User: How does a binder grip a site where exposed strand backbone, which needs hydrogen-bond partners, lies among greasy side chains and charged loops? The target is a DUF2750 domain-containing protein from a Myxococcales bacterium, and the binder is a nanobody.

Target: MHPDKFRNILAFDAPGRYDYFVRKVCDFEAIWGLYKEGWATGMTEHQASAIPVWPEREFAACCATGEWDGFTPKAIALHDFLDSWLPGATAEGRAFAIFPTPSEKAVTVESDRLLSDLRSEMASYT

Starting nanobody: QVQLQESGGGLVQAGGSLRLSCAVSGSTLSIFRMGWYRQAPGKQREFVASINTEGSTKYRDSVKGRFTISRDNAKNTVYLQMNSLKPEDTAVYYCNALRASSGSFVAGRDYWGQGTQVTVSS

Co-folded model of the target and the binder:
């Protein structure tokens, strides 16, 4: 990834990073998480559980610090995300934290809203 | 290293009660959001109850009014009091800990216990 792209996209606010995520995940057909003997999780300011996800490997990798030290980026195919991860998160009462950065809040979204937005974006590729 | 050990499971008749315990070692309980999850054979693991560092609780709709989560930070232990048990509550129950710090979005990782079997006969 070009250093200027990396820096410019990290400078987006949380809604901008959400929109970037939806578009790029549908384009790349992959979602990135952080993994070390299990997937990374996080907590919102209301102490609700959320699964952090990123549109690209490098954005996930830069968050592998602190509590996530030693985690590595791991790809999830878009079809597995839609068919397994979204229902699984609902069953476990977890939201998704979309594209967190080391210093900035993520949009937190439930599976239903995220599925709707992803399907709307995928329709533009037909 | 943080470890969670569940206890208190067993066989009980419908309408009965059980109290599950989760002992935390390797860290102080007070810094964790704690939760109970359950998994029945052939089903996905599902949320049951949680209690945050400040004592606020959340419950799965199907257990509200029957189950109560509580924490005793001095004993480093979390409890799940399960009343009016139904056969549908039969599952392996897992204790879960999610460490949090201050701030807006806080990186964490889940810690899981080994699970304790709860069987509710009709």
């Amino acid at each position: 990834m070009h250093p200027d792209k990396f820096r410019n996209i990290l400078a987006f606010d949380a809604p901008g990073r959400y929109d970037y995520f939806v578009r790029k995940v549908c384009d790349f057909e992959a979602i990135w998480g952080l993994y070390k003997e299990g997937w990374a999780t996080g907590m919102t300011e209301h102490q609700a559980s959320a699964i952090p996800v990123w549109p690209e490997r490098e954005f996930a990798a830069c968050c592998a610090t602190g509590e996530w030290d030693g985690f590595t980026p791991k790809a999830i195919a878009l079809h597995d995300f839609l068919d397994s991860w979204l229902p699984g998160a609902t069953a476990e009462g977890r939201a998704f934290a979309i594209f967190p950065t080391p210093s900035e809040k993520a949009v937190t979204v439930e599976s239903d809203r995220l599925l709707s937005d992803l399907r709307s974006e995928m329709a533009s590729y037909t | 290293q943080v470890q969670l050990q569940e206890s208190g499971g067993g066989l009980v008749q419908a309408g009965g009660s059980l109290r599950l315990s989760c002992a935390v070692s390797g860290s102080t309980l007070s810094i964790f959001r704690m939760g109970w999850y359950r998994q029945a054979p052939g089903k996905q693991r599902e949320f049951v109850a949680s209690i945050n560092t400040e004592g606020s609780t959340k419950y799965r709709d199907s257990v509200k009014g029957r189950f109560t989560i509580s924490r005793d930070n001095a004993k480093n232990t979390v409890y799940l009091q399960m009343n009016s048990l139904k056969p549908e509550d039969t599952a392996v129950y897992y204790c879960n800990a999610l460490r949090a710090s201050s701030g807006s979005f806080v990186a964490g990782r889940d810690y899981w216990g080994q699970g304790t079997q709860v069987t509710v006969s009709s």

Advisor: It has to satisfy polar groups while covering nonpolar ones. The starting CDR3 loop runs along target Thr41 to Glu45, CDR1 and CDR2 reach target Gln47, and the framework meets target Ala91 and Glu92. Numbering is sequential along each chain, not an antibody scheme. Every structure and binding outcome here is computed, and none is measured.

User: For the first step, how is Gly108→Arg expected to bind relative to the start?

Advisor: Likely worse. Binder Gly108 hydrogen-bonds through its backbone to target Thr41 and Trp68, and the variant has no reliable pose. A long side chain plausibly cannot fit where the chains approach so closely. The start remains the incumbent, the best design so far.

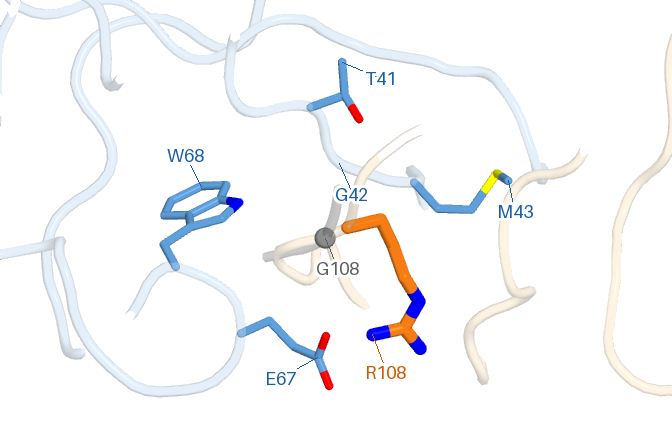
Gly108→Arg near target Thr41 and Trp68, with the old side chain gray, the new one orange and target residues blue. Each close-up shows one of several predicted models, with close polar atoms joined by dashes; the text goes by what most predictions agree on, which may be fewer bonds.

User: Is Ser104→Thr an upgrade or a downgrade?

Advisor: Neither; it is a predicted sideways move and is not kept. Serine pairs with the backbone of target Glu45 and rests against target Lys105, whereas threonine only grazes target Met43 and Glu45. Those serine contacts seem dispensable.

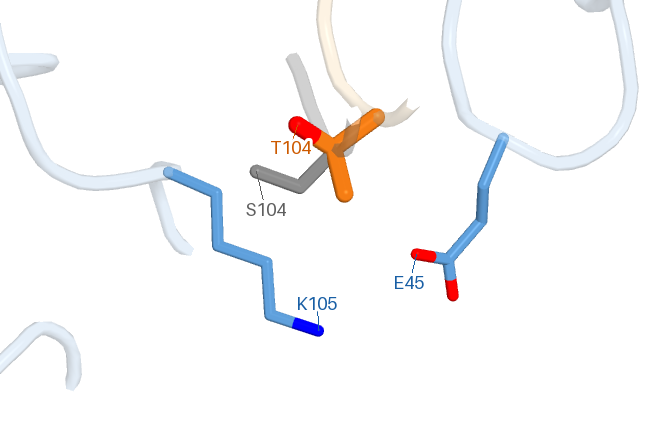
Ser104→Thr with target Glu45 and Lys105.

User: What do Leu98→Met and Ala107→Gln do to affinity?

Advisor: They are predicted to raise it, and both join the incumbent. Methionine keeps leucine's packing against target Met43 and Ser49, though not Gly42. Glutamine still covers target Trp68, and its amide adds hydrogen bonds to the target backbone at Cys63, Thr65 and Glu67. Those bonds may help, but neither mutation is tested alone.

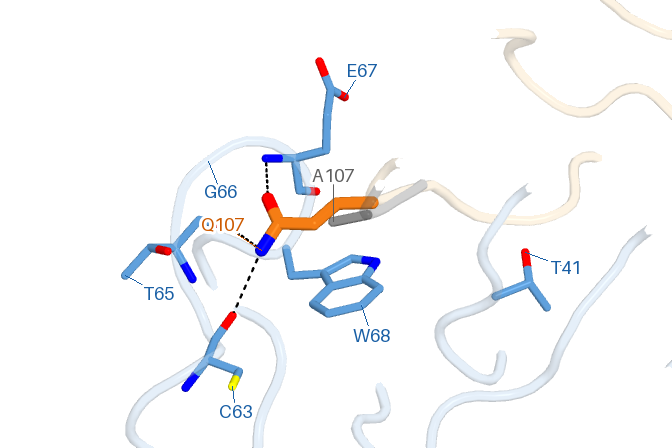
Ala107→Gln with target Cys63, Thr65, Glu67 and Trp68.

User: Report the expected outcome of Ser104→Thr with Phe105→Trp.

Advisor: Likely much improved, so both carry forward. Phenylalanine touches target Gly42, Pro52, Trp68 and Ala97; the larger indole trades Pro52 and Trp68 for Met43, Thr44 and Ala50. Binder position 104 stays peripheral. Binder Ser102 and Gly103 gain hydrogen bonds to target Gln47 and Glu45 respectively, while binder Gln107 loses those to target Thr65 and Glu67. Threonine's earlier neutrality suggests that tryptophan seats the loop better, though they may act together.

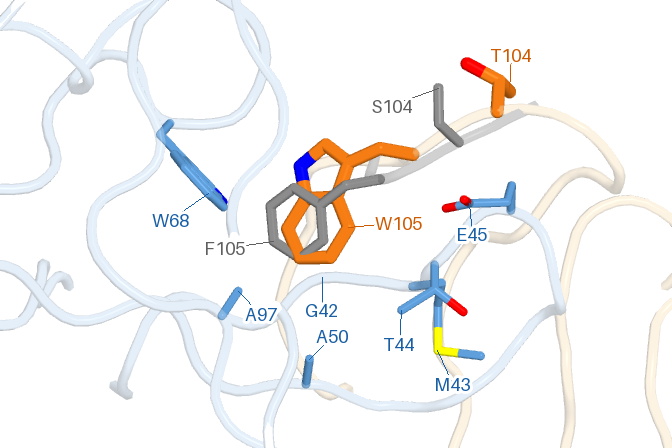
Phe105→Trp and Ser104→Thr with target Met43, Thr44, Glu45 and Ala50.

User: Is Asn52→Lys with Arg109→Ser an upgrade or a downgrade?

Advisor: A large predicted downgrade. Lysine keeps asparagine's contact with target Gln47 and adds a bond to the backbone of target His46. Arginine bonds to the backbone of target Lys36 and lies against target Phe71, while short serine only brushes the surface. That lost reach may matter, but either mutation could be responsible.

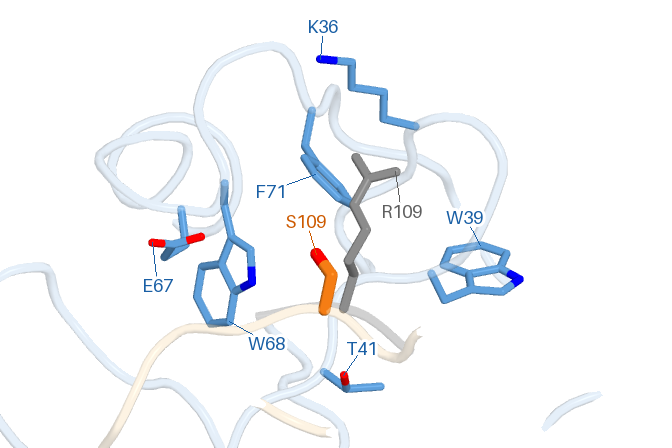
Arg109→Ser with target Lys36, Trp68 and Phe71.

User: What do Met98→Asp and Val106→Phe do to affinity?

Advisor: They lower it sharply in the prediction, leaving no dependable pose. Aspartate would put a charge where methionine covers target Met43 and Ser49. Phenylalanine might disturb valine's backbone pairing with target Met43. The two effects cannot be separated.

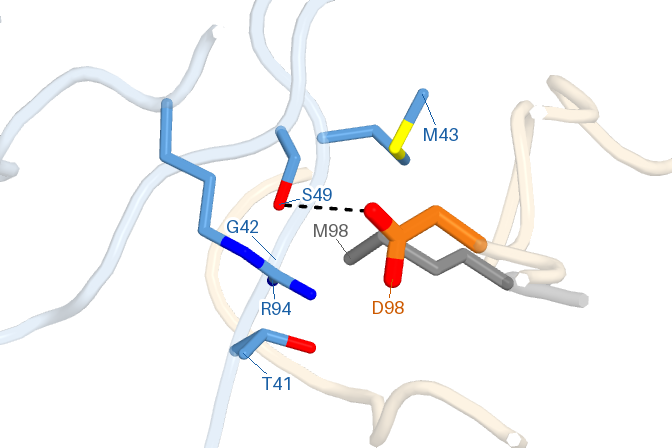
Met98→Asp with target Met43 and Ser49.

User: How should Arg33→Pro compare with the incumbent?

Advisor: Binding is likely much impaired. Binder Arg33, in CDR1, leans on target Met43, and with proline the placement becomes uncertain. Proline restricts the backbone and lacks an amide hydrogen, so it may distort the nanobody locally.

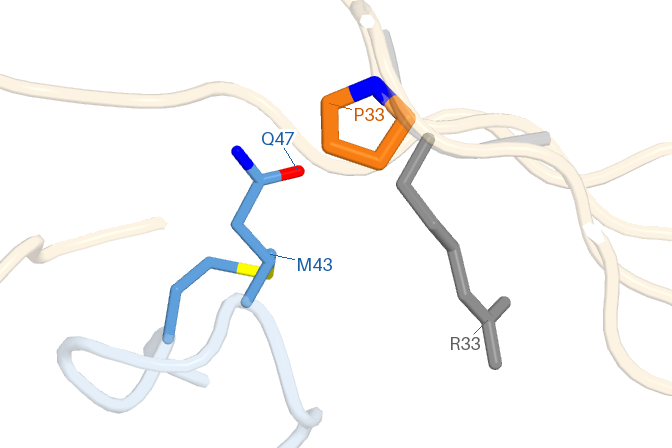
Arg33→Pro with target Met43 and Gln47.

User: Upgrade or downgrade for Ser101→Lys?

Advisor: A predicted upgrade, and the new incumbent. Both residues only skim target Thr44, Glu45 and Gln47, so the contacts do not explain the gain. Attraction between lysine and target Glu45 is one possibility.

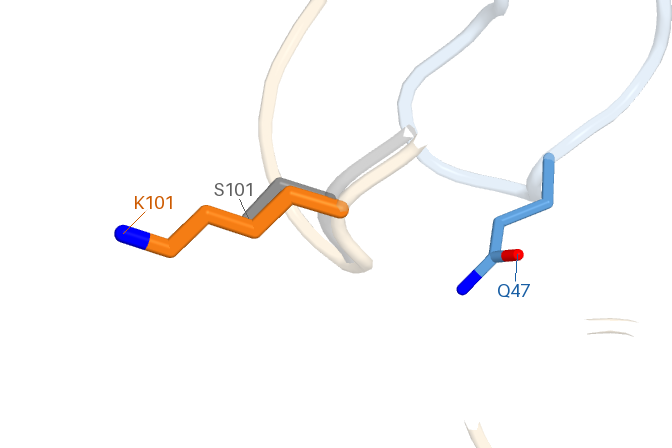
Ser101→Lys with target Gln47.

User: What happens to affinity with Lys101→His and Gln107→Val?

Advisor: It is expected to fall steeply, and no convincing complex emerges. Histidine largely removes the positive charge near target Glu45. Valine puts a short, branched side chain where glutamine rests on target Trp68. Either could contribute.

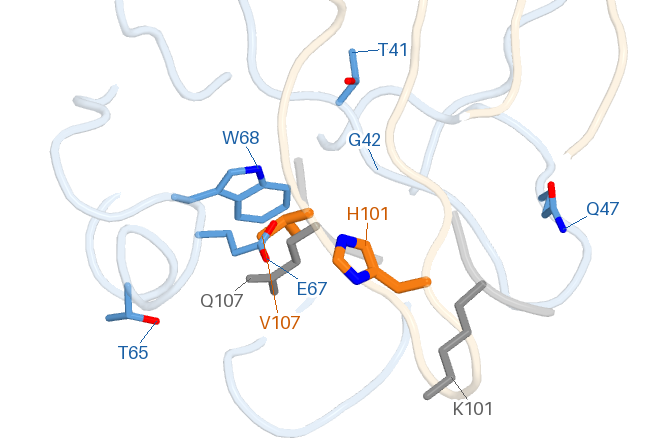
Gln107→Val and Lys101→His with target Gln47, Glu67 and Trp68.

User: Give the expected outcome of Arg109→Leu with Asp110→Ser.

Advisor: Likely far weaker binding, with no settled pose. In the incumbent, Arg109 bonds to the target backbone at Lys36 and Glu37 and covers target Phe71. Binder Asp110 hydrogen-bonds to target Thr41 and forms a salt bridge with target Arg94. Leucine's side chain cannot donate hydrogen bonds and serine has no charge, so this step probably weakens two neighbouring anchors.

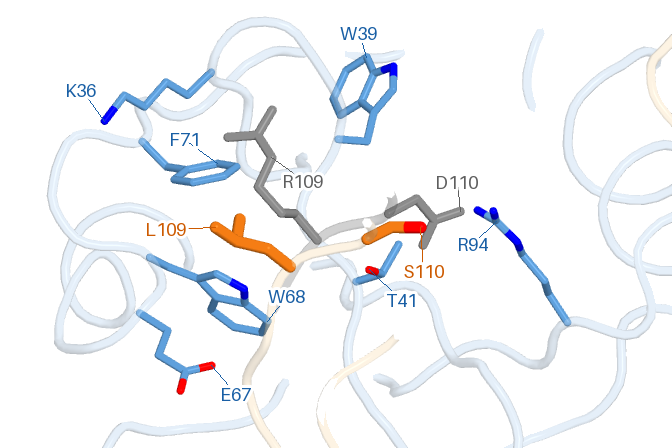
Arg109→Leu and Asp110→Ser with target Lys36, Thr41, Phe71 and Arg94.

User: Does Gly103→Ser move binding up or down?

Advisor: Far down, as modelled. Both residues make the same backbone bond with target Glu45, so the contacts offer no explanation. Glycine may allow a turn that is strained for residues with side chains.

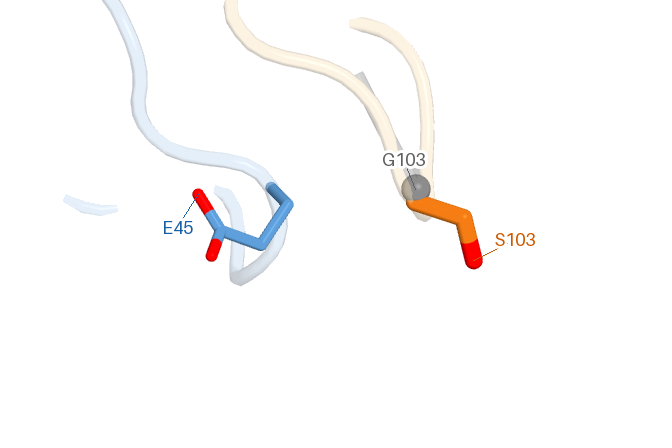
Gly103→Ser with target Glu45.

User: What do Gly103→Gln and Arg109→His do to affinity?

Advisor: They greatly lower predicted affinity, and the binder finds no clear position. Glutamine may strain the loop where glycine pairs with target Glu45. Histidine may be too short to replace arginine's bonds to target Lys36 and Glu37. Their shares are unknown.

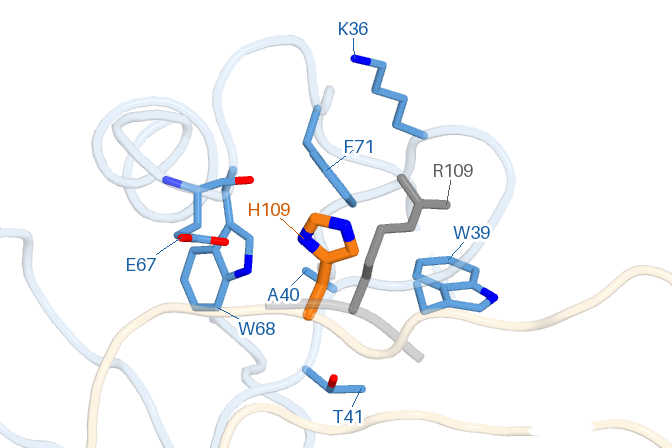
Arg109→His with target Lys36, Trp68 and Phe71.

User: Report the expected result of Arg33→Ser against the incumbent.

Advisor: Likely comparable, so arginine stays. Packing against target Met43 gives way to glancing contact with it and target Gln47, and binder Asp110 loses its bond to target Thr41. Since arginine appears dispensable, proline's earlier penalty more plausibly comes from its backbone effects.

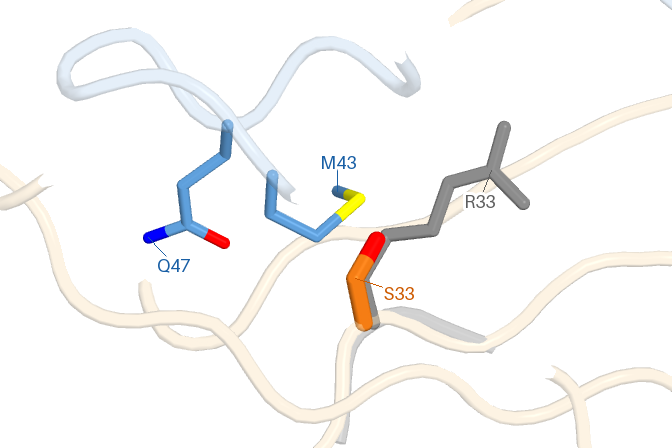
Arg33→Ser with target Met43 and Gln47.

User: Is Asn96→Arg with Gly108→Leu an upgrade or a downgrade?

Advisor: A severe computed downgrade, without a trustworthy pose. Asparagine sits at the fringe of target Arg94, where another arginine could be repelled. Leucine adds bulk where glycine bonds to target Thr41 and Trp68. Crowding would fit the first step, but is not isolated here.

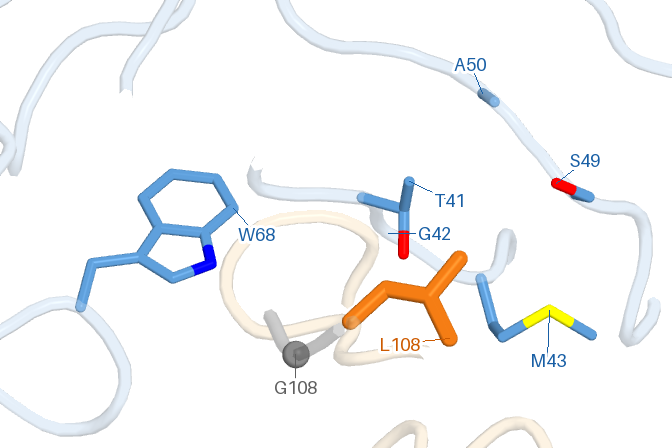
Gly108→Leu, laid onto the earlier design's pose, with target Thr41, Met43 and Trp68.

User: How does affinity respond to Lys101→Ile with Gly108→Ile?

Advisor: It drops heavily in the prediction, and the docking is uncertain. One isoleucine removes the charge near target Glu45. The other branches right beside the backbone that pairs with target Thr41, and may force the chains apart.

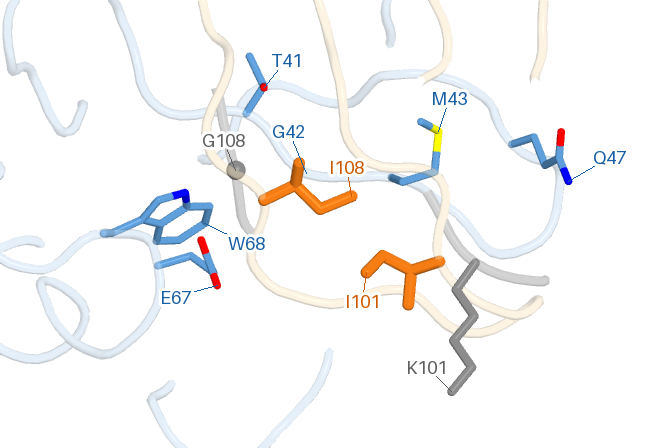
Gly108→Ile and Lys101→Ile with target Thr41, Gln47 and Trp68.

User: What is expected of Lys101→Ala with Arg109→Asp?

Advisor: Likely much impaired binding, with no well-defined complex. Alanine removes lysine's charge near target Glu45. Aspartate cannot donate arginine's hydrogen bonds to the target backbone at Lys36 and Glu37. Both make the loop more negative, which may suit this glutamate-rich site poorly.

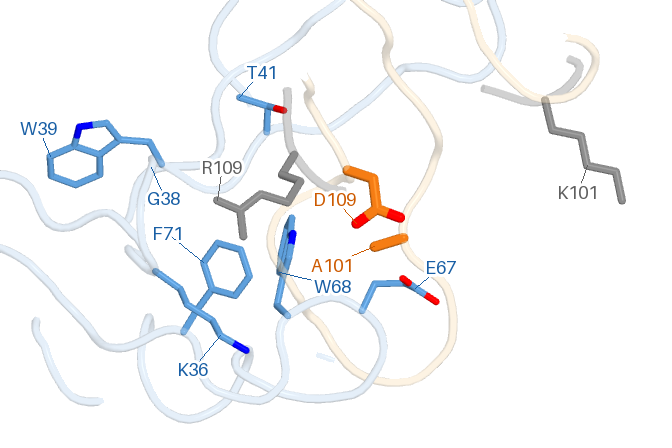
Arg109→Asp and Lys101→Ala, laid onto the earlier design's pose, with target Lys36, Glu67 and Phe71.

User: Which design comes out best overall?

Advisor: The one carrying Leu98→Met, Ser101→Lys, Ser104→Thr, Phe105→Trp and Ala107→Gln, all in CDR3. It is predicted to bind far better than the start, with a confidently modelled interface.

Final nanobody: QVQLQESGGGLVQAGGSLRLSCAVSGSTLSIFRMGWYRQAPGKQREFVASINTEGSTKYRDSVKGRFTISRDNAKNTVYLQMNSLKPEDTAVYYCNAMRAKSGTWVQGRDYWGQGTQVTVSS

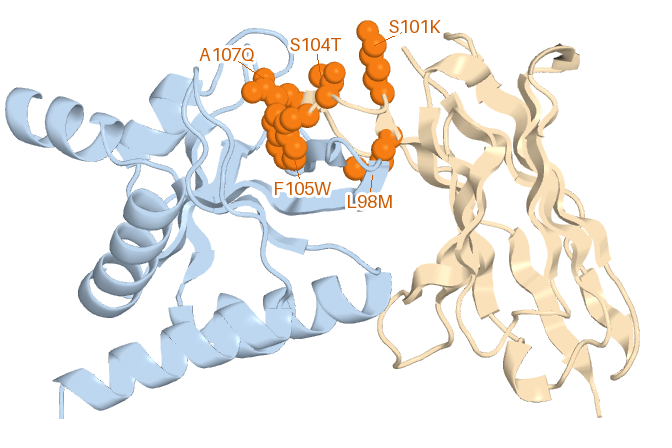
The final complex, with the target pale blue, the binder pale orange and side chains that differ from the start as orange spheres.

User: What does this target want from a binder?

Advisor: The predictions favor a CDR3 whose backbone pairs with the target's: binder Gly103, Val106 and Gly108 meet target Glu45, Met43 and Thr41 respectively. Around target Met43 they favor nonpolar cover, here a large aromatic at binder 105 and methionine at 98, with binder Gln107 over target Trp68. Those residues arrive in paired mutations, so their separate value is uncertain. Lysine at binder 101 helps on its own.

The favored design also keeps its polar anchors: binder Arg109 on the target's loop backbone, binder Asp110 against target Arg94, and binder Arg99 and Arg45 against target Glu67 and Glu92. Binder Thr53 holds target Gln47, and framework aromatics cover target Glu92.

Binder position 33 tolerates serine, and 104 accepts serine or threonine. The predictions argue against replacing either glycine or putting proline at 33. Less directly, because the evidence comes from pairs, they disfavor a negative charge at 98 and the loss of Arg109 or Asp110.